An isoleucine on a strand of ribonuclease P protein component 1, from Thermococcus sibiricus, offered a nonpolar foothold to a nanobody, with a tyrosine, a leucine and an aspartate nearby.

Target sequence: MWRNSQKWKNRASRRPQRKGEALIDKLWIFRGLDRGRMTKKTLLMHELIGLKVKVVKSSHPGLIGIEGYVIDETKNTLTILGTKVWAIPKIVAEFEFEVGDKKIRIKGEELVGRPEMRLKKR

Starting nanobody: EVQLVESGGGLVQPGGSLTLSCAASGFTFPIHVMAWYRQAPGKKRELVAGVRRGGTTFYMDSVKGRFTISRDNAKNSVYLQMNSLRAEDTAVYYCAAIPLRDLSVIYWGQGTLVTVSS

Backbone model:
Amino acid sequence: MWRNSQKWKNRASRRPQRKGEALIDKLWIFRGLDRGRMTKKTLLMHELIGLKVKVVKSSHPGLIGIEGYVIDETKNTLTILGTKVWAIPKIVAEFEFEVGDKKIRIKGEELVGRPEMRLKKR
Amino acid sequence: EVQLVESGGGLVQPGGSLTLSCAASGFTFPIHVMAWYRQAPGKKRELVAGVRRGGTTFYMDSVKGRFTISRDNAKNSVYLQMNSLRAEDTAVYYCAAIPLRDLSVIYWGQGTLVTVSS
Repeated sequence: MWRNSQKWKNRASRRPQRKGEALIDKLWIFRGLDRGRMTKKTLLMHELIGLKVKVVKSSHPGLIGIEGYVIDETKNTLTILGTKVWAIPKIVAEFEFEVGDKKIRIKGEELVGRPEMRLKKR
Repeated sequence: EVQLVESGGGLVQPGGSLTLSCAASGFTFPIHVMAWYRQAPGKKRELVAGVRRGGTTFYMDSVKGRFTISRDNAKNSVYLQMNSLRAEDTAVYYCAAIPLRDLSVIYWGQGTLVTVSS
């Protein structure tokens, strides 16, 4: 348990979300888009749950290098399961997502918002 | 008392299959994620596969297409079907559970040994 923040532990994202499509289906969609046309904008429009992720930059040096899989997401946080569970405020970190064979870096401040709201805007 | 009990480990030839099982007991609250980790001698414990309460699964790259994780929420059980086993899959496999009421906590099983050898 690397960090204790009341804000992160009490977010509504702890409740189960509606089940998404199978991970294989999402990976096939990303692979189809990833053939030379995958962009940061395209990734922002998709649900992040289940994606492999790494923290590559942060204002909190102890967070750098955290990696694993996104198991929960709120407006302001990503919860990553790796060797431990990490609840990371999006605004303090830059993340690298692995989609197919491509790695895409996104500043966490650009990820603010829930997936359904991002999809509706985009 | 919270317990995670693994079973199904053993000795298998390369290319063979095994099914690991883990039964969770003593939880009075929902389990958000059930997962399998493994640790080979001299190596760090690594996440192999996991499944959320809602059904979303995730796998480390080296096992994708060969391993399948599933869970039975009514029994608080998780399974790992391991196919096309390779020598590098040799490890102690640990069951893990992350409770819904506190995602910062991981409960661990005692482990079950899988050996892949000719």

Every structure and outcome reported here was predicted by computer, not measured. Numbering is sequential along each chain and follows no antibody scheme.

That isoleucine, target Ile71, initially met binder His32 and Val33 in CDR1 and Arg52 and Phe58 in CDR2. CDR3 reached target Asp72, Leu81, Lys84 and Val85, and the framework made contacts of its own. Each trial modified the best design so far, the incumbent.

The first trial swapped histidine 32 to tyrosine and threonine 57 to methionine, and the modelled interface deteriorated. His32 had rested against target Ile71 and hydrogen-bonded to its backbone, whereas Thr57 in CDR2 had no lasting contact. Losing the histidine may have mattered, but the paired variant could not be placed reliably.

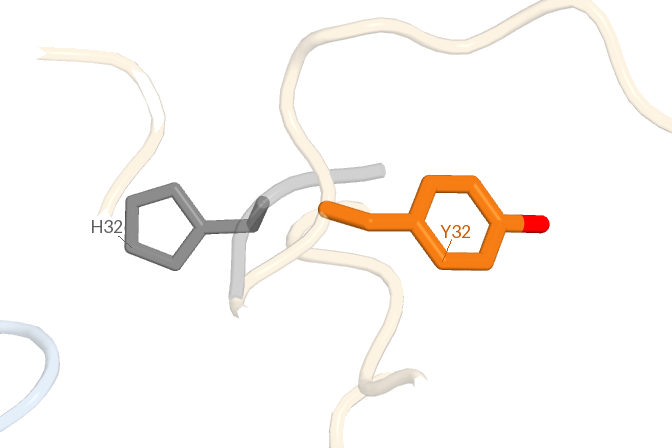
Histidine 32 to tyrosine, with the old side chain gray and the new orange; target residues, blue elsewhere, are too distant to appear. In every panel, a dashed line is a polar contact in that particular model; a bond that most other predictions lack is treated as absent in the text.

Swapping arginine 52 to tyrosine left the design about level with the incumbent, which was retained. Arg52 had lain against target Ile49 and Ile71 and hydrogen-bonded to the Ile71 backbone. An aromatic ring might cover the same nonpolar surface, although its placement was uncertain.

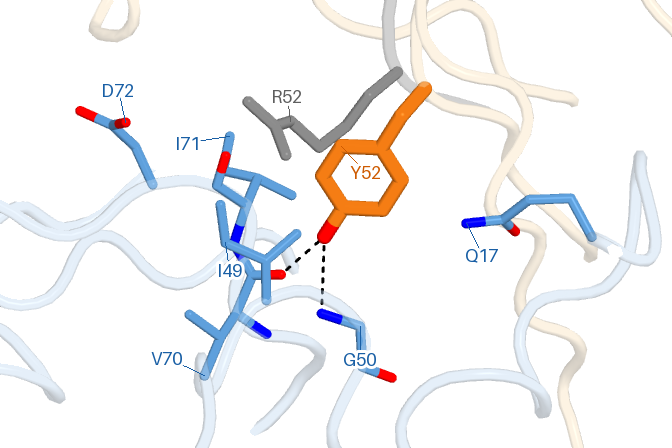
Arginine 52 to tyrosine, with target Ile49, Ile71 and Asp72.

With phenylalanine 58 changed to alanine, the design scored below the incumbent. The ring had spanned target Tyr69, Ile71 and Leu81. No dependable pose emerged, but a methyl group probably could not replace that hydrophobic coverage.

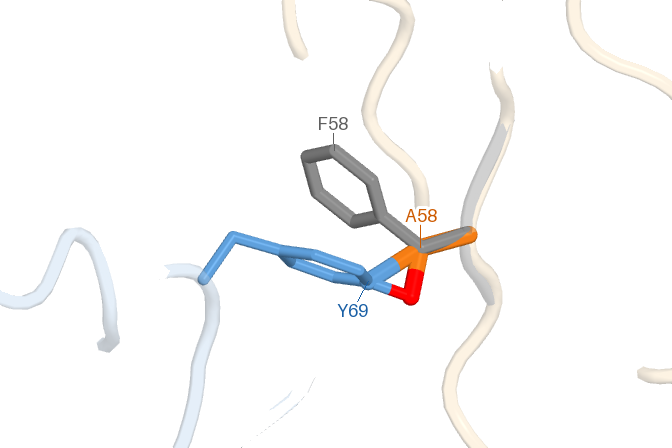
Phenylalanine 58 to alanine, with target Tyr69.

The modelled consequence of alanine 35 to phenylalanine with valine 105 to tyrosine was a poorer interface. Ala35 in CDR1 had grazed target Leu81, and Val105 in CDR3 had no regular partner. Crowding near Leu81 was plausible, though the geometry was unresolved and neither swap was tested alone.

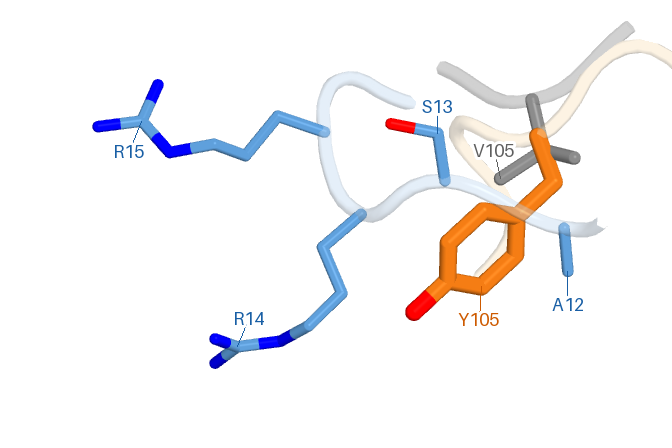
Valine 105 to tyrosine, with target Ala12, Ser13, Arg14 and Arg15.

In CDR3, aspartate 102 to tryptophan and leucine 103 to tryptophan together scored below the incumbent. Of the original pair, only Leu103 had consistently touched the target, at Asp72. Adjacent bulky rings may have been hard to accommodate, and the prediction did not settle on a binding mode.

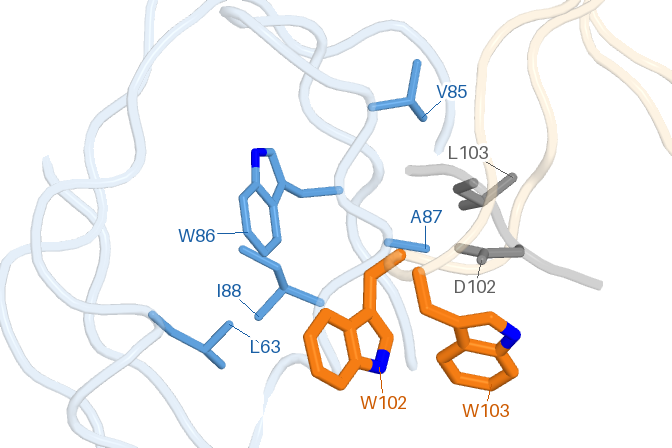
Aspartate 102 and leucine 103 to tryptophan, with target Val85, Trp86 and Ala87.

The next trial combined histidine 32 to methionine, valine 33 to methionine and threonine 56 to asparagine, and the modelled interface deteriorated. His32 and Val33 had both pressed on target Ile71, while Thr56 in CDR2 had skimmed Ile49 and Gly50. Flexible methionines may have fitted less well around Ile71, but the new contacts were indeterminate.

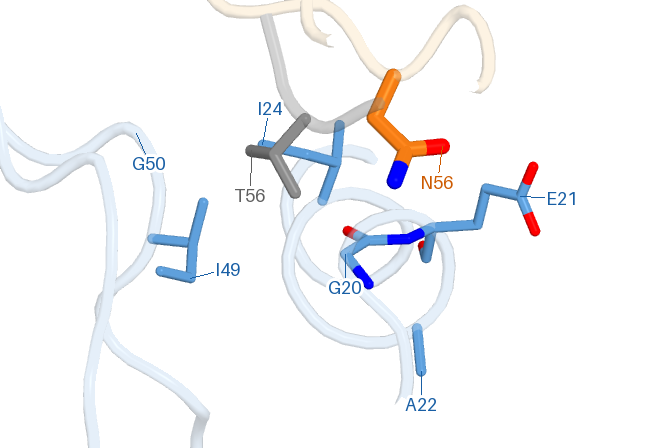
Threonine 56 to asparagine, with target Ile24, Ile49 and Gly50.

Phenylalanine 58 to methionine, paired with serine 104 to threonine, scored below the incumbent. Ser104 in CDR3 had only brushed target Val85, so removing the ring from target Tyr69, Ile71 and Leu81 seemed the likelier cause. This agreed with the alanine result, although the pose was doubtful.

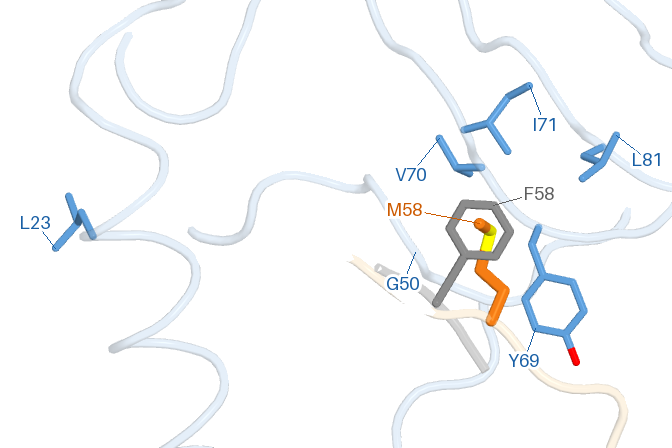
Phenylalanine 58 to methionine, with target Tyr69, Ile71 and Leu81.

When leucine 103 was swapped to arginine, the modelled interface improved, and this design became the incumbent. Leu103 had lain against target Asp72; Arg103 made no persistent contact, and the binder shifted on the target. A cationic side chain may suit the aspartate's surroundings better than a hydrophobic one, but no salt bridge appeared to explain the gain.

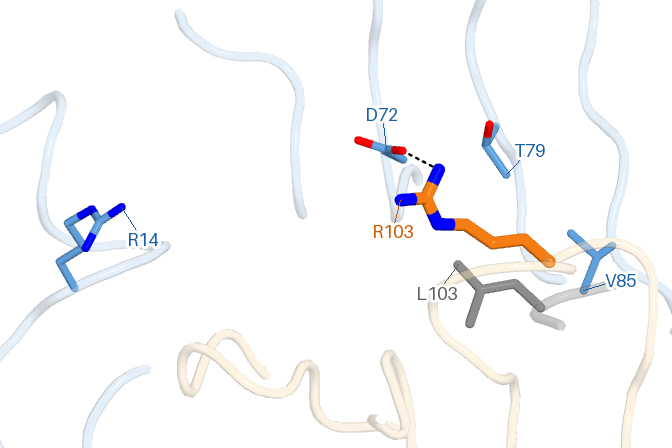
Leucine 103 to arginine, with target Arg14, Asp72, Thr79 and Val85.

Glycine 55 to leucine with phenylalanine 58 to histidine scored far below the new incumbent. Gly55 in CDR2 had no stable partner, whereas Phe58 had covered target Gly50, Tyr69 and Ile71 in the shifted pose. A smaller, more polar ring probably suited that patch poorly, though the variant's orientation was unclear and Leu55 may have contributed.

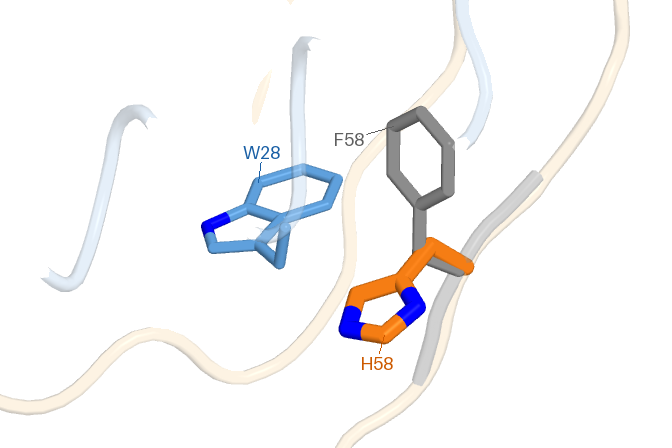
Phenylalanine 58 to histidine, with target Trp28.

After threonine 57 to tryptophan, isoleucine 98 to phenylalanine and isoleucine 106 to aspartate, the modelled interface deteriorated sharply. In CDR3, Ile98 had sat against target Leu81 and Val85, and Ile106 against Lys84 and Val85. No trustworthy arrangement was found. Either a rigid ring or a carboxylate could have disturbed this largely aliphatic packing, and an effect of Trp57 could not be excluded.

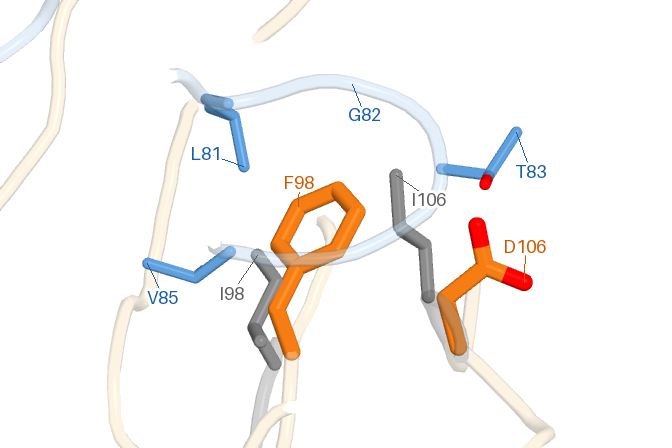
Isoleucine 98 to phenylalanine and isoleucine 106 to aspartate, with target Leu81, Gly82, Thr83 and Val85.

A design carrying threonine 56 to glutamine and arginine 103 to phenylalanine scored below the incumbent. Neither original residue had held a steady contact and the new pose was unreliable, so contacts offered no explanation. The result was at least consistent with position 103 disfavoring hydrophobic side chains.

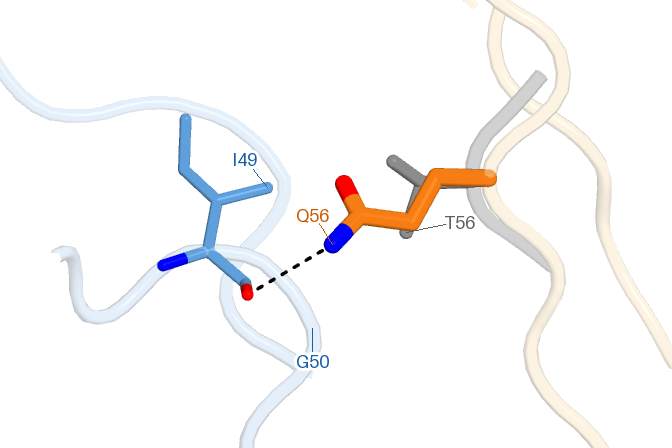
Threonine 56 to glutamine, with target Ile49 and Gly50.

Isoleucine 98 to valine, serine 104 to proline and valine 105 to lysine together improved the modelled interface, and all were carried forward. As the pose moved, Val98 kept target Leu81 but released Val85, which Pro104 and Lys105 touched lightly. Binder Leu100 also came to rest on target Asp72. Proline may have stiffened CDR3 in a useful shape, but no swap could be credited individually.

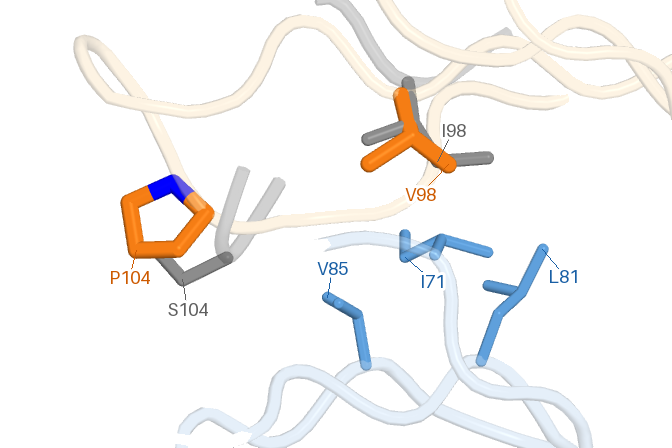
Isoleucine 98 to valine and serine 104 to proline, with target Ile71, Leu81 and Val85.

Changing glycine 54 to valine made no appreciable difference, and the incumbent stayed. Neither residue engaged the target consistently from this CDR2 position. Binder His32 replaced Leu100 against target Asp72, apparently an even exchange.

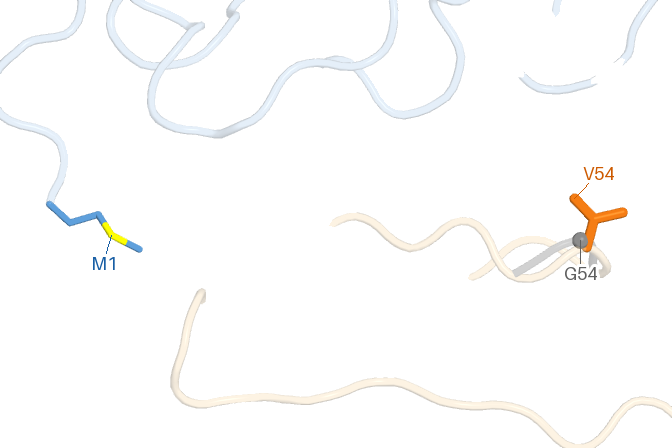
Glycine 54 to valine, with target Met1.

Arginine 52 to threonine with arginine 101 to serine scored above the incumbent and replaced it. Thr52 only grazed target Ile49 and Ile71 and lacked the arginine's hydrogen bond to the Ile71 backbone, while position 101 in CDR3 remained unengaged. Binder Val98 and Leu100 also lost their packing against target Leu81 and Asp72, respectively. These contacts did not explain the gain; shedding positive charge against a basic target may have helped.

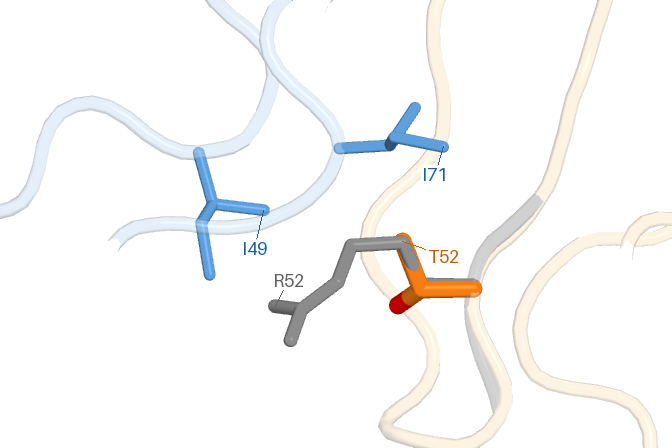
Arginine 52 to threonine, with target Ile49 and Ile71.

The swap of proline 99 to serine improved the modelled interface and was kept. Neither residue had a steady target contact, so the effect was presumably indirect, perhaps through a freer CDR3 backbone. Binder Thr52 settled onto target Ile49 and Ile71, and binder Arg53 formed a salt bridge with target Asp72. In exchange, His32 gave up its packing and hydrogen bond at target Ile71, and Phe58 left target Leu81.

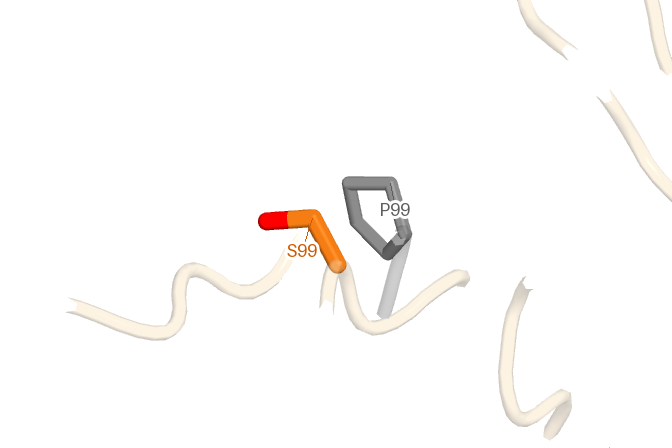
Proline 99 to serine, with no target residue near enough to draw.

Alanine 35 to tryptophan put the design far below the incumbent. The alanine had just reached target Leu81, and the tryptophan variant could not be positioned with confidence. Together with the earlier phenylalanine variant, this suggested too little room for a large ring.

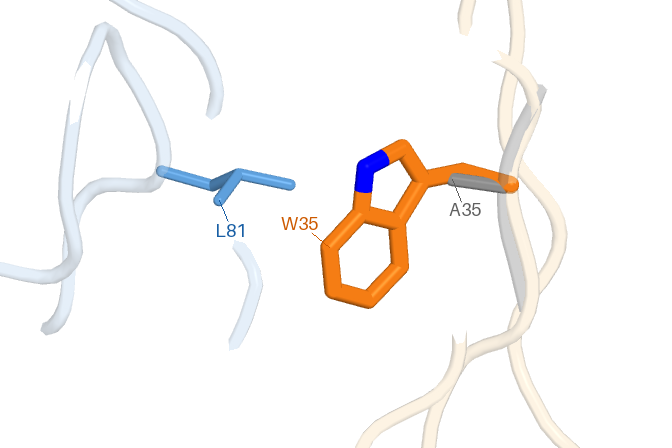
Alanine 35 to tryptophan, with target Leu81.

With valine 33 to leucine and leucine 100 to alanine, the modelled interface deteriorated. Leu33 reached target Leu81 as well as Ile71, but Ala100 lost the leucine's hold on target Ile71 and Asp72. Binder His32 regained its Ile71 contacts and met Asp72, while the Thr52 packing and the Arg53 salt bridge disappeared. The losses apparently outweighed the gains, although the two swaps were not separated.

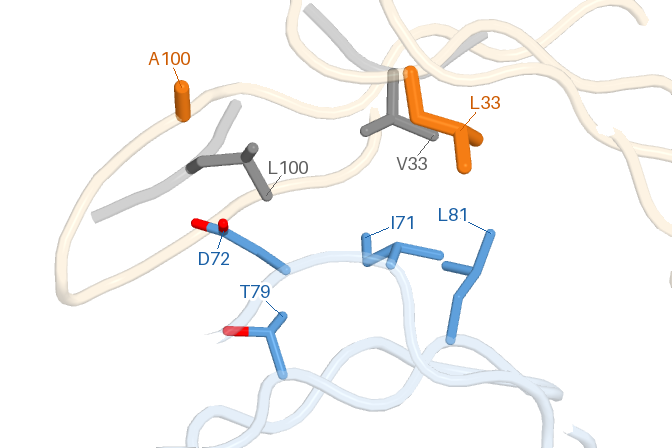
Valine 33 to leucine and leucine 100 to alanine, with target Ile71, Asp72, Thr79 and Leu81.

The best design overall carried arginine 52 to threonine, isoleucine 98 to valine, proline 99 to serine, arginine 101 to serine, leucine 103 to arginine, serine 104 to proline and valine 105 to lysine. It scored far above the starting nanobody, and its interface was predicted with confidence.

Final nanobody: EVQLVESGGGLVQPGGSLTLSCAASGFTFPIHVMAWYRQAPGKKRELVAGVTRGGTTFYMDSVKGRFTISRDNAKNSVYLQMNSLRAEDTAVYYCAAVSLSDRPKIYWGQGTLVTVSS

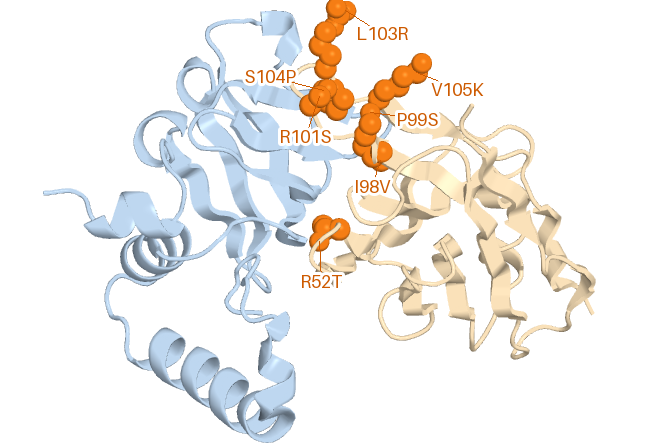
The whole final complex, with the target pale blue, the binder pale orange and side chains that differ from the start as orange spheres.

Overall, the predictions favored hydrophobic coverage of target Tyr69, Ile71, Leu81 and Val85. Binder Val33, Thr52, Phe58, Val98 and Leu100 surrounded Ile71, while Phe58 and framework Leu47 covered Tyr69. Binder Val98 and Ile106 met Leu81 and Val85, Pro104 lay across target Thr79, Val85 and Ala87, and Thr52 and Thr56 rested on target Ile49. Polar contacts completed the site, although no swap tested them: binder Arg53 and Asp61 formed salt bridges with target Asp72 and Lys52, binder Tyr37 hydrogen-bonded to the target Gly82 backbone, and the backbone of binder Tyr59 to target Tyr69. Asp61 also sat near the like charge of target Glu98.

The favored binder thus kept phenylalanine at 58, a small residue at 35, compact side chains at 33, 52 and 98, and larger aliphatic ones at 100 and 106, with serine at 99 and arginine at 103. The predictions argued against large rings at 35, smaller or more polar replacements at 58 and hydrophobic residues at 103. On the weaker evidence of combined swaps, they also discouraged lengthening 33, trimming 100, or placing an aromatic at 98 or an acid at 106.